A tyrosine flanked by hydrophobic side chains, on a helix that also bears a row of arginines, marks the binding site on this bacterial class I tRNA ligase family protein.

The target sequence, possibly a single domain, is: VASVDTDNDVRVSMEILGQVSETYRKIRNTLRFLIANTSDFNPATDTVAYADLGAVDKYMTIVFNQLVATINDAYERYDFMAIYKAVVNFVTVDLSAFYLDFAKDVVYIEAANSLERRRMQTVFYDILVKITKLLTPILPHTIEEIWSYLE

The starting design, a 73-residue minibinder, is: MKKFEEKVIKELARIFSIGFSTLGKLISGIISNGDYSEESLDKIDRFFDRFEGLLFARVIELIEKHKKEEKKK

In silico complex, binder last:
């Protein structure tokens, strides 16, 4: 009986790991896509003003700003579960299932300097820049703690 | 949710969240240097591969500790 309960705990823990790993892989693939498709984007000359963004582009800007605020607030309280839940929801609902399917047709098909392509690149670049601003101070102790998991 | 399951997901969420700080530094380097080469993108892949390994190793550690603690009961 105790052995059965422990085996179930192990099974569920491996399922949780699988879900986290899948989310991580989606984030990786998404970031590679955003970076690759901004390589010819000059933010000084190519940025489309918010007022001139399409409705879908404006929506993603708003939702991502809300995500950033949620993550920054949660970092201050070390509420890592709130961060994880917010990122999972954003990646699975707003980014993967909605925006990137829509965006792929635009960025792969449209001419390099088309307004519709530049609108989406403006959003891609905005996301990338804001991710860099999510940096929290990481104490050397915290870094060493992470690496101890590998030993 | 059971106590052990909660412990696992809280630890994975912690490691996951710390990873964003490191990822942000990698992205900042790419954007600042304007280096969008495949070599720079491979740095992103290597980060995720390393971090996924860390997540796996930590779950195994928690499972092994859990088994030992349950055996003592």
């Amino acid at each position: 009986v105790a052995s059965v309960d422990t085996d179930n705990d192990v099974r569920v823990s491996m399922e949780i790991l699988g879900q986290v790993s899948e989310t991580y892989r989606k984030i990786r693939n998404t970031l590679r896509f955003l970076i690759a498709n901004t390589s010819d984007f000059n933010p000084a000359t190519d940025t489309v003003a918010y007022a001139d963004l399409g409705a879908v582009d404006k929506y993603m800007t708003i939702v991502f700003n809300q995500l950033v605020a949620t993550i920054n607030d949660a970092y201050e309280r070390y509420d890592f579960m709130a961060i994880y839940k917010a990122v999972v929801n954003f990646v699975t609902v707003d980014l993967s299932a909605f925006y990137l399917d829509f965006a792929k047709d635009v960025v792969y098909i449209e001419a390099a300097n088309s307004l519709e392509r530049r609108r989406m690149q403006t959003v891609f670049y905005d996301i990338l820049v804001k991710i860099t601003k999510l940096l929290t101070p990481i104490l050397p102790h915290t870094i060493e703690e992470i690496w101890s998991y590998l030993e | 949710m059971k106590k052990f399951e909660e412990k696992v997901i809280k630890e994975l969420a912690r490691i996951f969240s710390i990873g964003f700080s490191t990822l942000g530094k990698l992205i900042s380097g790419i954007i600042s240097n304007g280096d969008y080469s495949e070599e720079s993108l491979d740095k992103i892949d290597r980060f995720f591969d390393r971090f996924e390994g860390l997540l796996f190793a930590r779950v195994i550690e928690l499972i092994e500790k859990h088994k030992k603690e349950e055996k003592k009961k």

The binder's two helices meet around that tyrosine, target Tyr24. Helix 1 covers a largely hydrophobic surface, while helix 2 presents acidic side chains to target Arg25, Arg28 and Arg32. All structures and binding changes here are computed predictions, unconfirmed by measurement. Each variant mutates the baseline, the best binder so far.

## Variant 1: Ser17Asn, Glu38Lys, Asp49Glu

Binder Ser17 makes a backbone hydrogen bond with target Tyr75, while binder Glu38 and Asp49 form salt bridges with target Arg32 and Arg28, respectively. For this binder, the mutations are predicted to hinder binding. Asn17 bonds instead to the backbone of target Phe80, and both salt bridges disappear. The lost charge pairing is a plausible cause, though no mutation is tested separately.

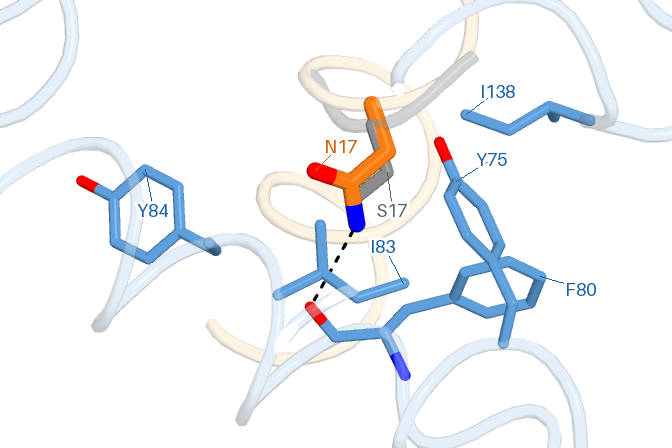
Ser17Asn, with the old side chain gray and the new one orange, near target Tyr75, Phe80 and Ile83 in blue. Dashes in these pictures mark polar contacts in a single prediction; the text counts only contacts that most of the models share.

## Variant 2: Lys2Ser

Binder Lys2, at the start of helix 1, only grazes target Asn8 and Asp9. Carrying Lys2Ser, the binder is expected to attach about as firmly, and the baseline stays. Serine gains a hydrogen bond to target Asp9, probably worth little at a helix end where water competes.

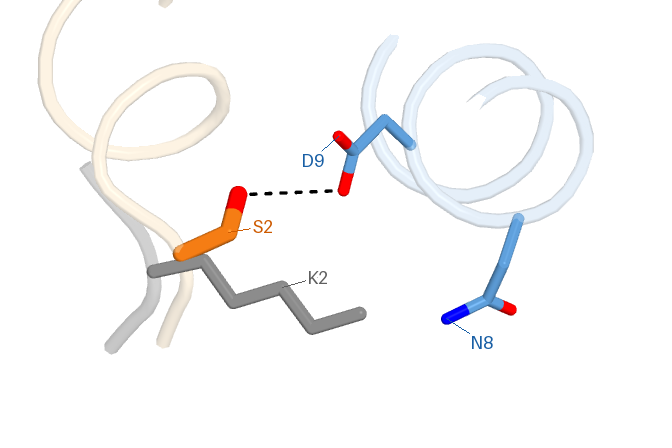
Lys2Ser beside target Asn8 and Asp9.

## Variant 3: Glu5Ile, Glu11Tyr, Lys25Glu

Here three helix 1 mutations are examined. Binder Glu5 touches target Val12 near the like-charged Asp9, binder Glu11 has no steady partner, and binder Lys25 brushes target Leu135. Predicted binding is diminished. Ile5 rests against target Asp9 and Val12, while the other new residues make no lasting contact. Any relief of charge repulsion seems to be outweighed, perhaps by lost packing at binder Ile30 and Phe48.

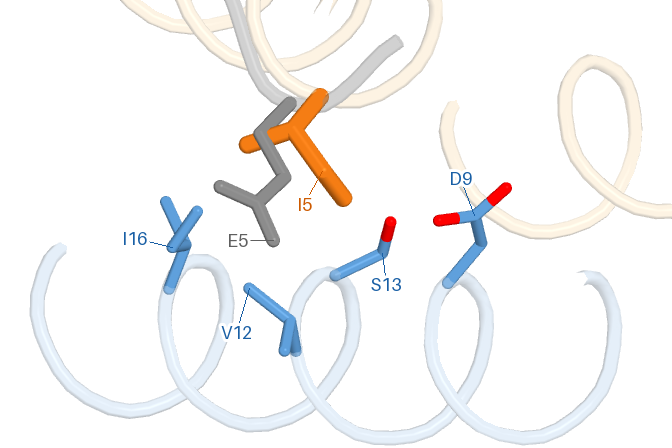
Glu5Ile beside target Asp9 and Val12.

## Variant 4: Val8Gln, Tyr36Arg, Glu38Met

Binder Val8 touches target Ser13, Tyr36 in the binder's loop covers target Ile35, Thr38 and Ser39, and binder Glu38 pairs with target Arg32. Modelling says the mutations greatly weaken the interface. No reliable bound structure emerges, so an explanation is speculative, but adding positive charge and removing negative charge near target Arg32 may contribute.

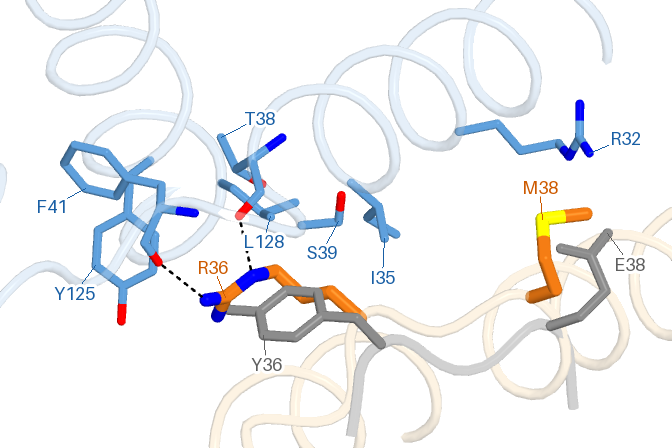
Tyr36Arg and Glu38Met near target Arg32, Ile35, Thr38 and Ser39.

## Variant 5: Arg14Met

Binder Arg14, on helix 1, lies against target Phe80 and forms a salt bridge with target Glu145. For this binder, Arg14Met is predicted to help binding, and it enters the baseline. Methionine keeps the aromatic contact without the salt bridge. Binder Val8 now reaches target Ile16, and binder Phe20 reaches target Tyr75 and Leu134, suggesting that a flexible, uncharged side chain lets the helix settle more snugly.

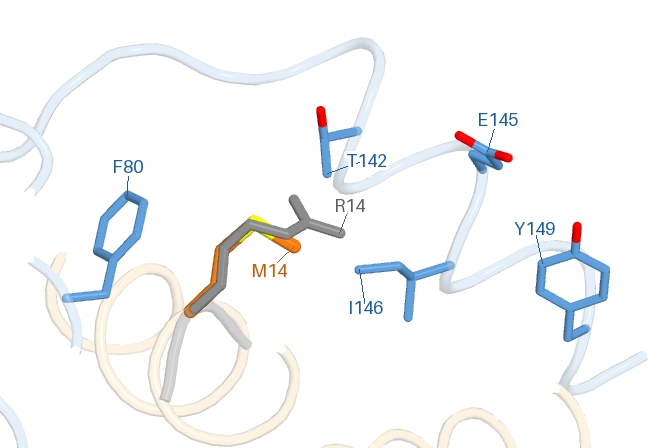
Arg14Met near target Phe80 and Glu145.

## Variant 6: Ser21Leu, Tyr36Val, Phe48Glu

Binder Ser21 touches target Thr136, binder Tyr36 covers target Ile35, Thr38 and Ser39, and binder Phe48 meets target Tyr24, Ile27, Arg28 and Leu31. Carrying these mutations, the binder is expected to attach more firmly, and all three enter the baseline.

Leu21 nestles among target Tyr75, Leu134 and Leu139. Val36 retains target Ile35 and Ser39, and Glu48 lies along target Tyr24, Arg25 and Arg28. Leucine's new hydrophobic packing is a likely source of the gain, although its contribution is not isolated.

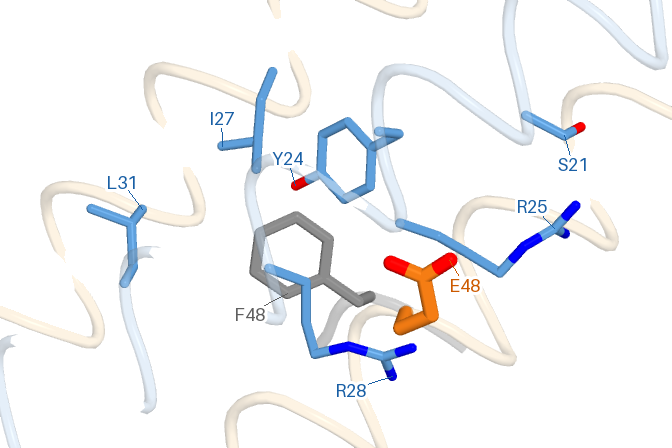
Phe48Glu among target Tyr24, Arg25, Ile27, Arg28 and Leu31.

## Variant 7: Phe4Arg, Thr22Phe, Ile63Phe

Binder Phe4 touches target Asp9, binder Thr22 has no steady partner, and binder Ile63 meets target Val10 and Ser13. With all three mutated, predicted binding is sharply diminished. The binder can no longer be placed with confidence. The new rings may crowd their surroundings, but there are no contacts to confirm this.

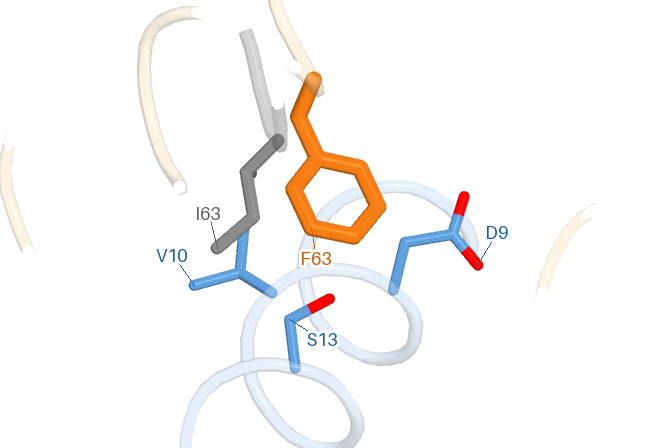
Ile63Phe near target Asp9, Val10 and Ser13.

## Variant 8: Leu23Pro, Ile27Leu, Val59Phe

Binder Leu23 and Ile27 both touch target Leu31, with the isoleucine also reaching target Leu128 and Thr132. Binder Val59 meets target Ser13 and Leu17. Modelling says the mutations severely weaken the interface, leaving no dependable bound arrangement. Proline is the main suspect because it lacks the amide hydrogen that helical bonding requires.

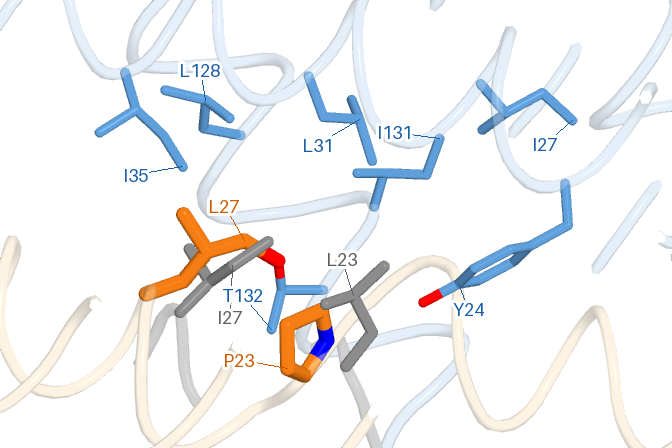
Ile27Leu and Leu23Pro near target Leu31, Leu128 and Thr132.

## Variant 9: Ile9Leu, Ala13Phe, Met14Leu

Binder Ile9 touches target Ile16 and Met81, binder Ala13 fits against target Phe80, Met81 and Tyr84, and binder Met14 meets target Phe80 and Leu150. For this binder, the mutations are predicted to hinder binding greatly. Both leucines largely disengage, Phe13 loses target Phe80, and binder Ser17 loses its bond to target Tyr75. A bulky ring in alanine's place may wedge the helix away.

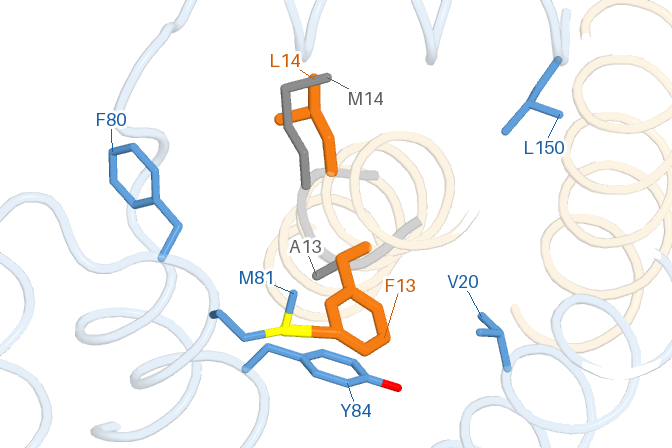
Ala13Phe and Met14Leu near target Phe80, Met81, Tyr84 and Leu150.

## Variant 10: Ala13Pro

Binder Ala13 sits well inside helix 1, facing target Phe80, Met81 and Tyr84. Carrying Ala13Pro, the binder is expected to attach far less firmly. No trustworthy complex results, probably because proline distorts the helix where it closely approaches the target.

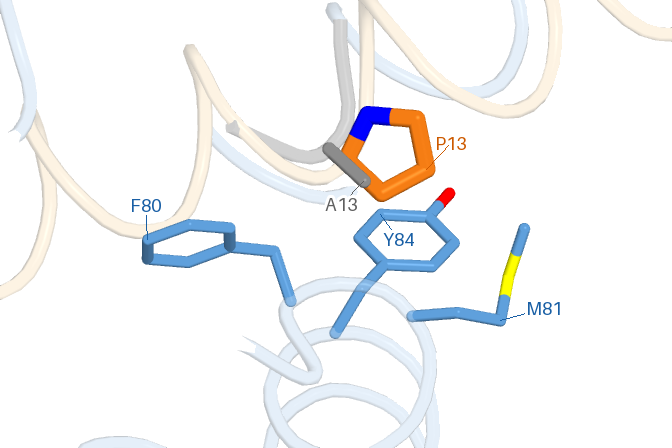
Ala13Pro beside target Phe80, Met81 and Tyr84.

## Variant 11: Ala13Val, Glu48Phe, His66Tyr

Here mutations on both helices are examined. Binder Ala13 faces target Phe80, Met81 and Tyr84, binder Glu48 lies along target Tyr24, Arg25 and Arg28, and binder His66 hydrogen-bonds to target Asp9. Predicted binding is diminished.

Val13 keeps alanine's partners, Phe48 regains target Ile27 and Leu31, and Tyr66 adds target Thr6. However, binder Phe4, Val8 and Ser17 lose contacts, suggesting that helix 1 shifts. This variant alone cannot say which mutation is responsible.

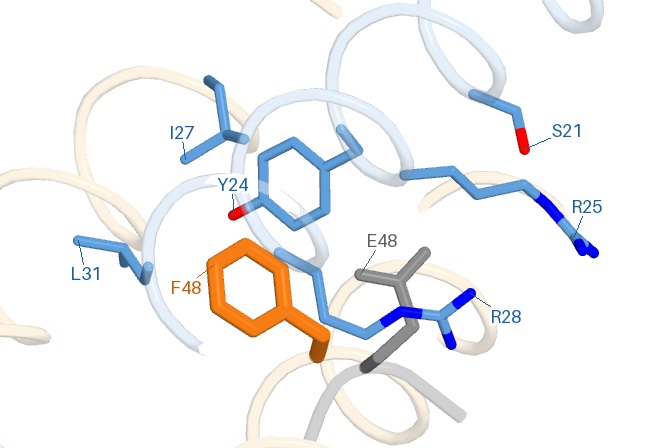
Glu48Phe among target Tyr24, Ile27, Arg28 and Leu31.

## Variant 12: Leu12Ala, Leu21Glu, Ser28Gln

Binder Leu12 covers target Ile16, Leu17 and Val20, binder Leu21 meets target Tyr75, Leu134 and Leu139, and binder Ser28 touches target Thr132. Modelling says the mutations greatly weaken the interface. Gln28 keeps its partner, but Ala12 scarcely reaches the target and Glu21 touches only target Leu135. Shrinking one hydrophobic anchor and charging another probably explains the loss.

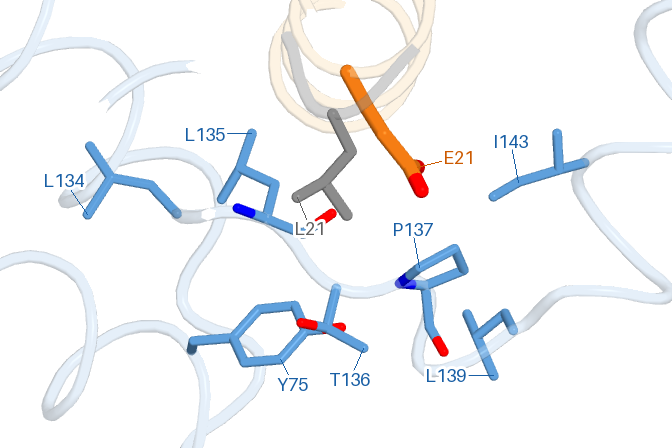
Leu21Glu near target Tyr75, Leu134, Leu135 and Leu139.

## Variant 13: Val36Tyr

Val36, in the binder's loop, rests on target Ile35 and Ser39. For this binder, Val36Tyr is predicted to be roughly binding-neutral, so valine stays. Tyrosine keeps the same partners. This tolerance suggests that the gain in variant 6 comes from binder position 21, position 48 or both.

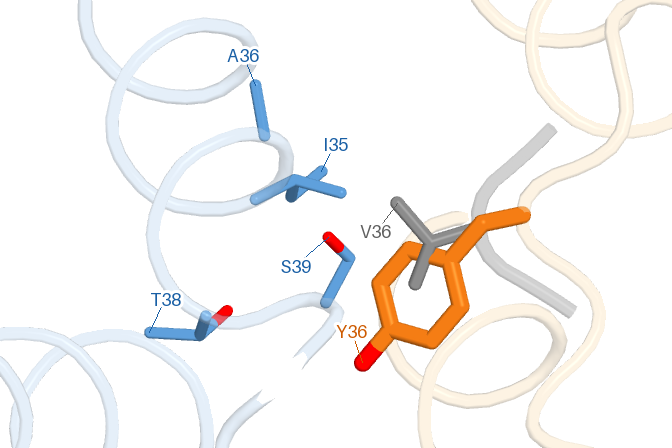
Val36Tyr beside target Ile35 and Ser39.

## Variant 14: Phe4Ala, Glu5His, Ile44His

Binder Phe4, Glu5 and Ile44 touch target Asp9, Val12 and Arg28, respectively. Carrying the three mutations, the binder is expected to attach far less firmly. Its placement becomes uncertain. Removing hydrophobic bulk from both helices could disturb either the fold or the interface, and no contacts are available to tell these apart.

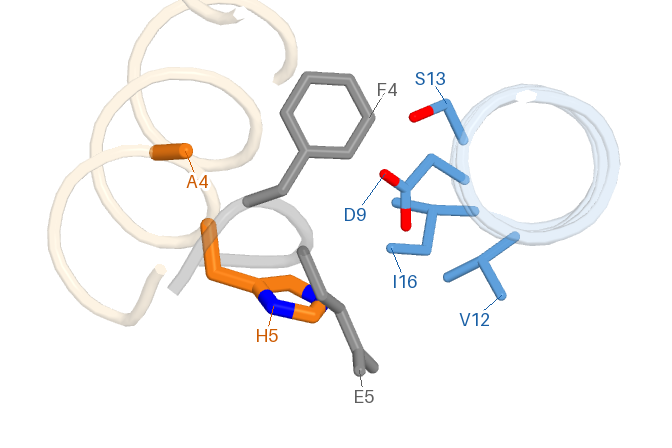
Glu5His and Phe4Ala near target Asp9 and Val12.

## Variant 15: His66Tyr

Here His66Tyr is examined alone. The histidine, late in binder helix 2, touches and hydrogen-bonds to target Asp9. Predicted binding is diminished. Tyrosine keeps the bond and adds target Thr6, yet binder Phe4, Glu48 and Leu55 lose contacts. The larger ring may nudge the binder out of position, which could also contribute to the result of variant 11.

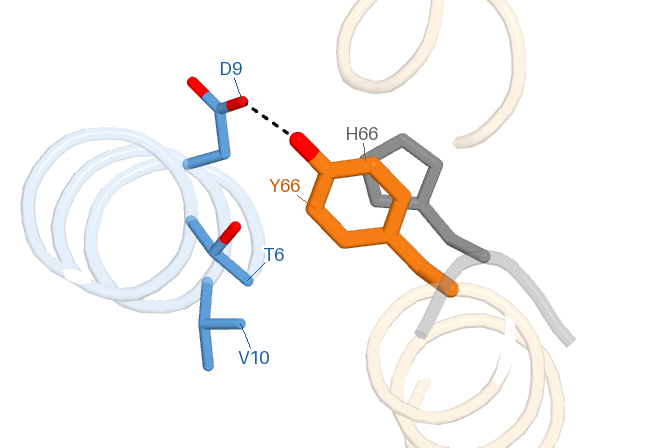
His66Tyr near target Thr6, Asp9 and Val10.

## Variant 16: Ile30Leu

Binder Ile30, near the end of helix 1, leans on target Ile35. Modelling says Ile30Leu greatly weakens the interface. Leucine finds no steady partner, binder Ile27 loses target Thr132, and binder Ala13 loses target Phe80. Altered branching may shift the packing along the helix, though the contacts hardly explain so large an effect.

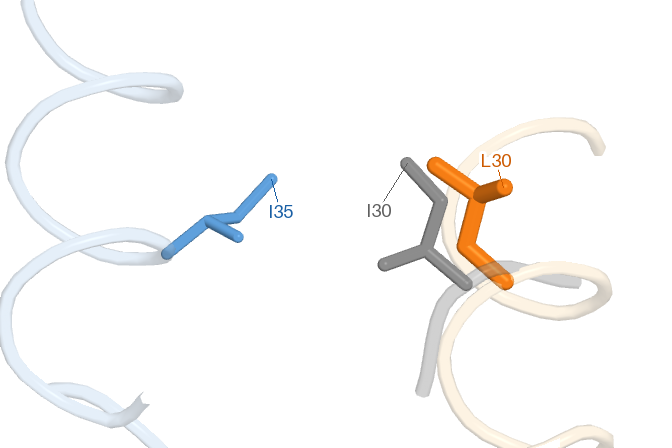
Ile30Leu beside target Ile35.

## Variant 17: Leu21Val, Leu54Asn, Glu70Thr

Binder Leu21 meets target Tyr75, Leu134 and Leu139, binder Leu54 has no steady target contact, and binder Glu70 grazes target Thr6. For this binder, the mutations are predicted to hinder binding greatly. Val21 touches target Tyr75, Leu135 and Ile143, while Asn54 and Thr70 only skim the target. The contacts offer no clear explanation, but all three replacements favor helices less than the residues they replace.

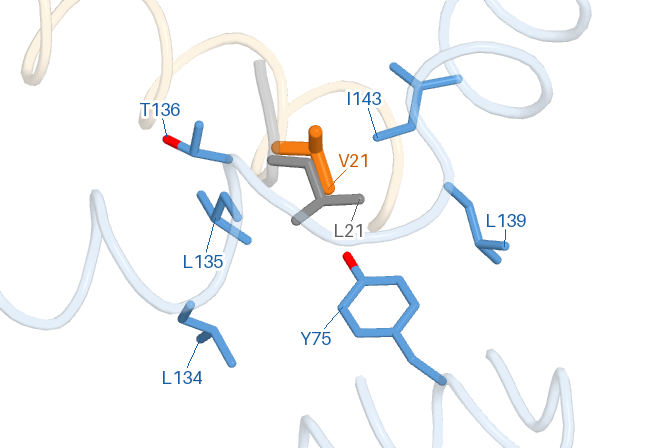
Leu21Val near target Tyr75, Leu134, Leu135 and Ile143.

## Variant 18: Phe20Ile, Asp45Glu, Glu48Phe

Binder Phe20 touches target Val87 and Leu134, binder Asp45 pairs with target Arg28 and Arg32, and binder Glu48 lies along target Tyr24, Arg25 and Arg28. Carrying these mutations, the binder is expected to attach more firmly, and all three enter the baseline.

Ile20 meets target Tyr24 and Val87, Glu45 keeps the salt bridges, and Phe48 covers target Tyr24, Ile27, Arg28 and Leu31. The backbone of binder Ile15 and Phe16 now hydrogen-bonds to target Tyr24, so a closer fit around this tyrosine may explain the gain. Phe48 cannot take sole credit, since it also appears in the less favorable variant 11.

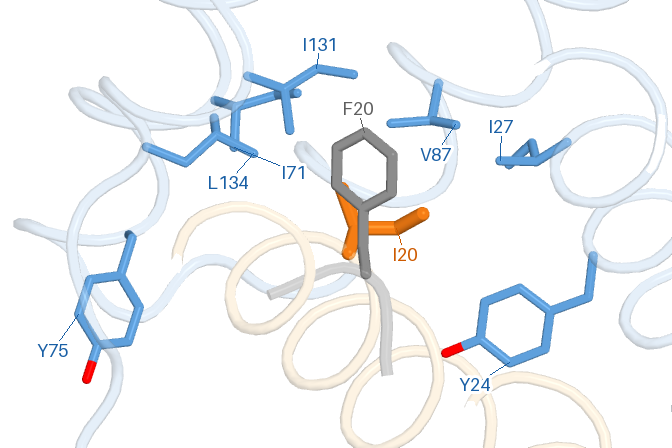
Phe20Ile near target Tyr24, Val87 and Leu134.

## What the target wants

The best design is variant 18: MKKFEEKVIKELAMIFSIGILTLGKLISGIISNGDVSEESLDKIERFFDRFEGLLFARVIELIEKHKKEEKKK

It differs from the start by Arg14Met, Phe20Ile, Ser21Leu, Tyr36Val and Asp45Glu. Its predicted binding is far better, and its interface is modelled with confidence.

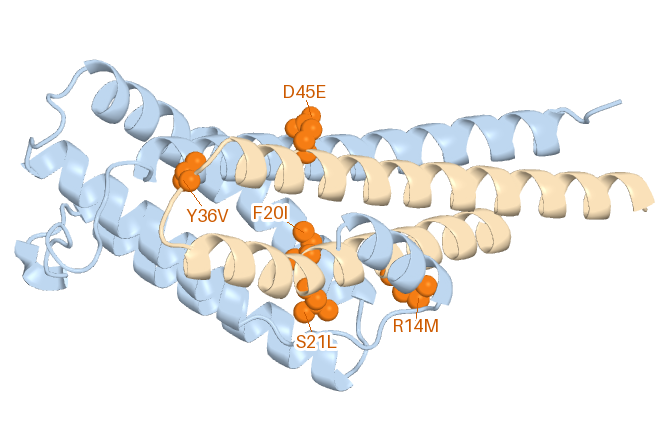
The final complex, with the target pale blue, the binder pale orange and the side chains that differ from the start as orange spheres.

The predictions favor a closely fitted hydrophobic face on binder helix 1. Binder Leu12 and Phe16 cover the surface around target Val20, while a small Ala13 and a flexible Met14 lie against the target stretch from Phe80 to Tyr84. Leucine suits binder position 21 beside target Tyr75, and isoleucine is preferred to leucine at binder position 30. Of the retained mutations, only Arg14Met shows a predicted benefit on its own.

Around target Tyr24, the favored arrangement combines binder Phe16, Ile20 and Phe48 with backbone hydrogen bonds. The target's arginines are met by acidic side chains at binder positions 45 and 52, and target Asp9 is better served by histidine than by tyrosine at binder position 66. Binder positions 2 and 36 tolerate the single mutations tested.

The predictions argue against proline within helix 1 and, less directly, against bulk at binder position 13, a shortened side chain at 12, charge at 21 and loss of the acids at 38 and 49. They favor a good fit along the whole of both helices over any single added contact.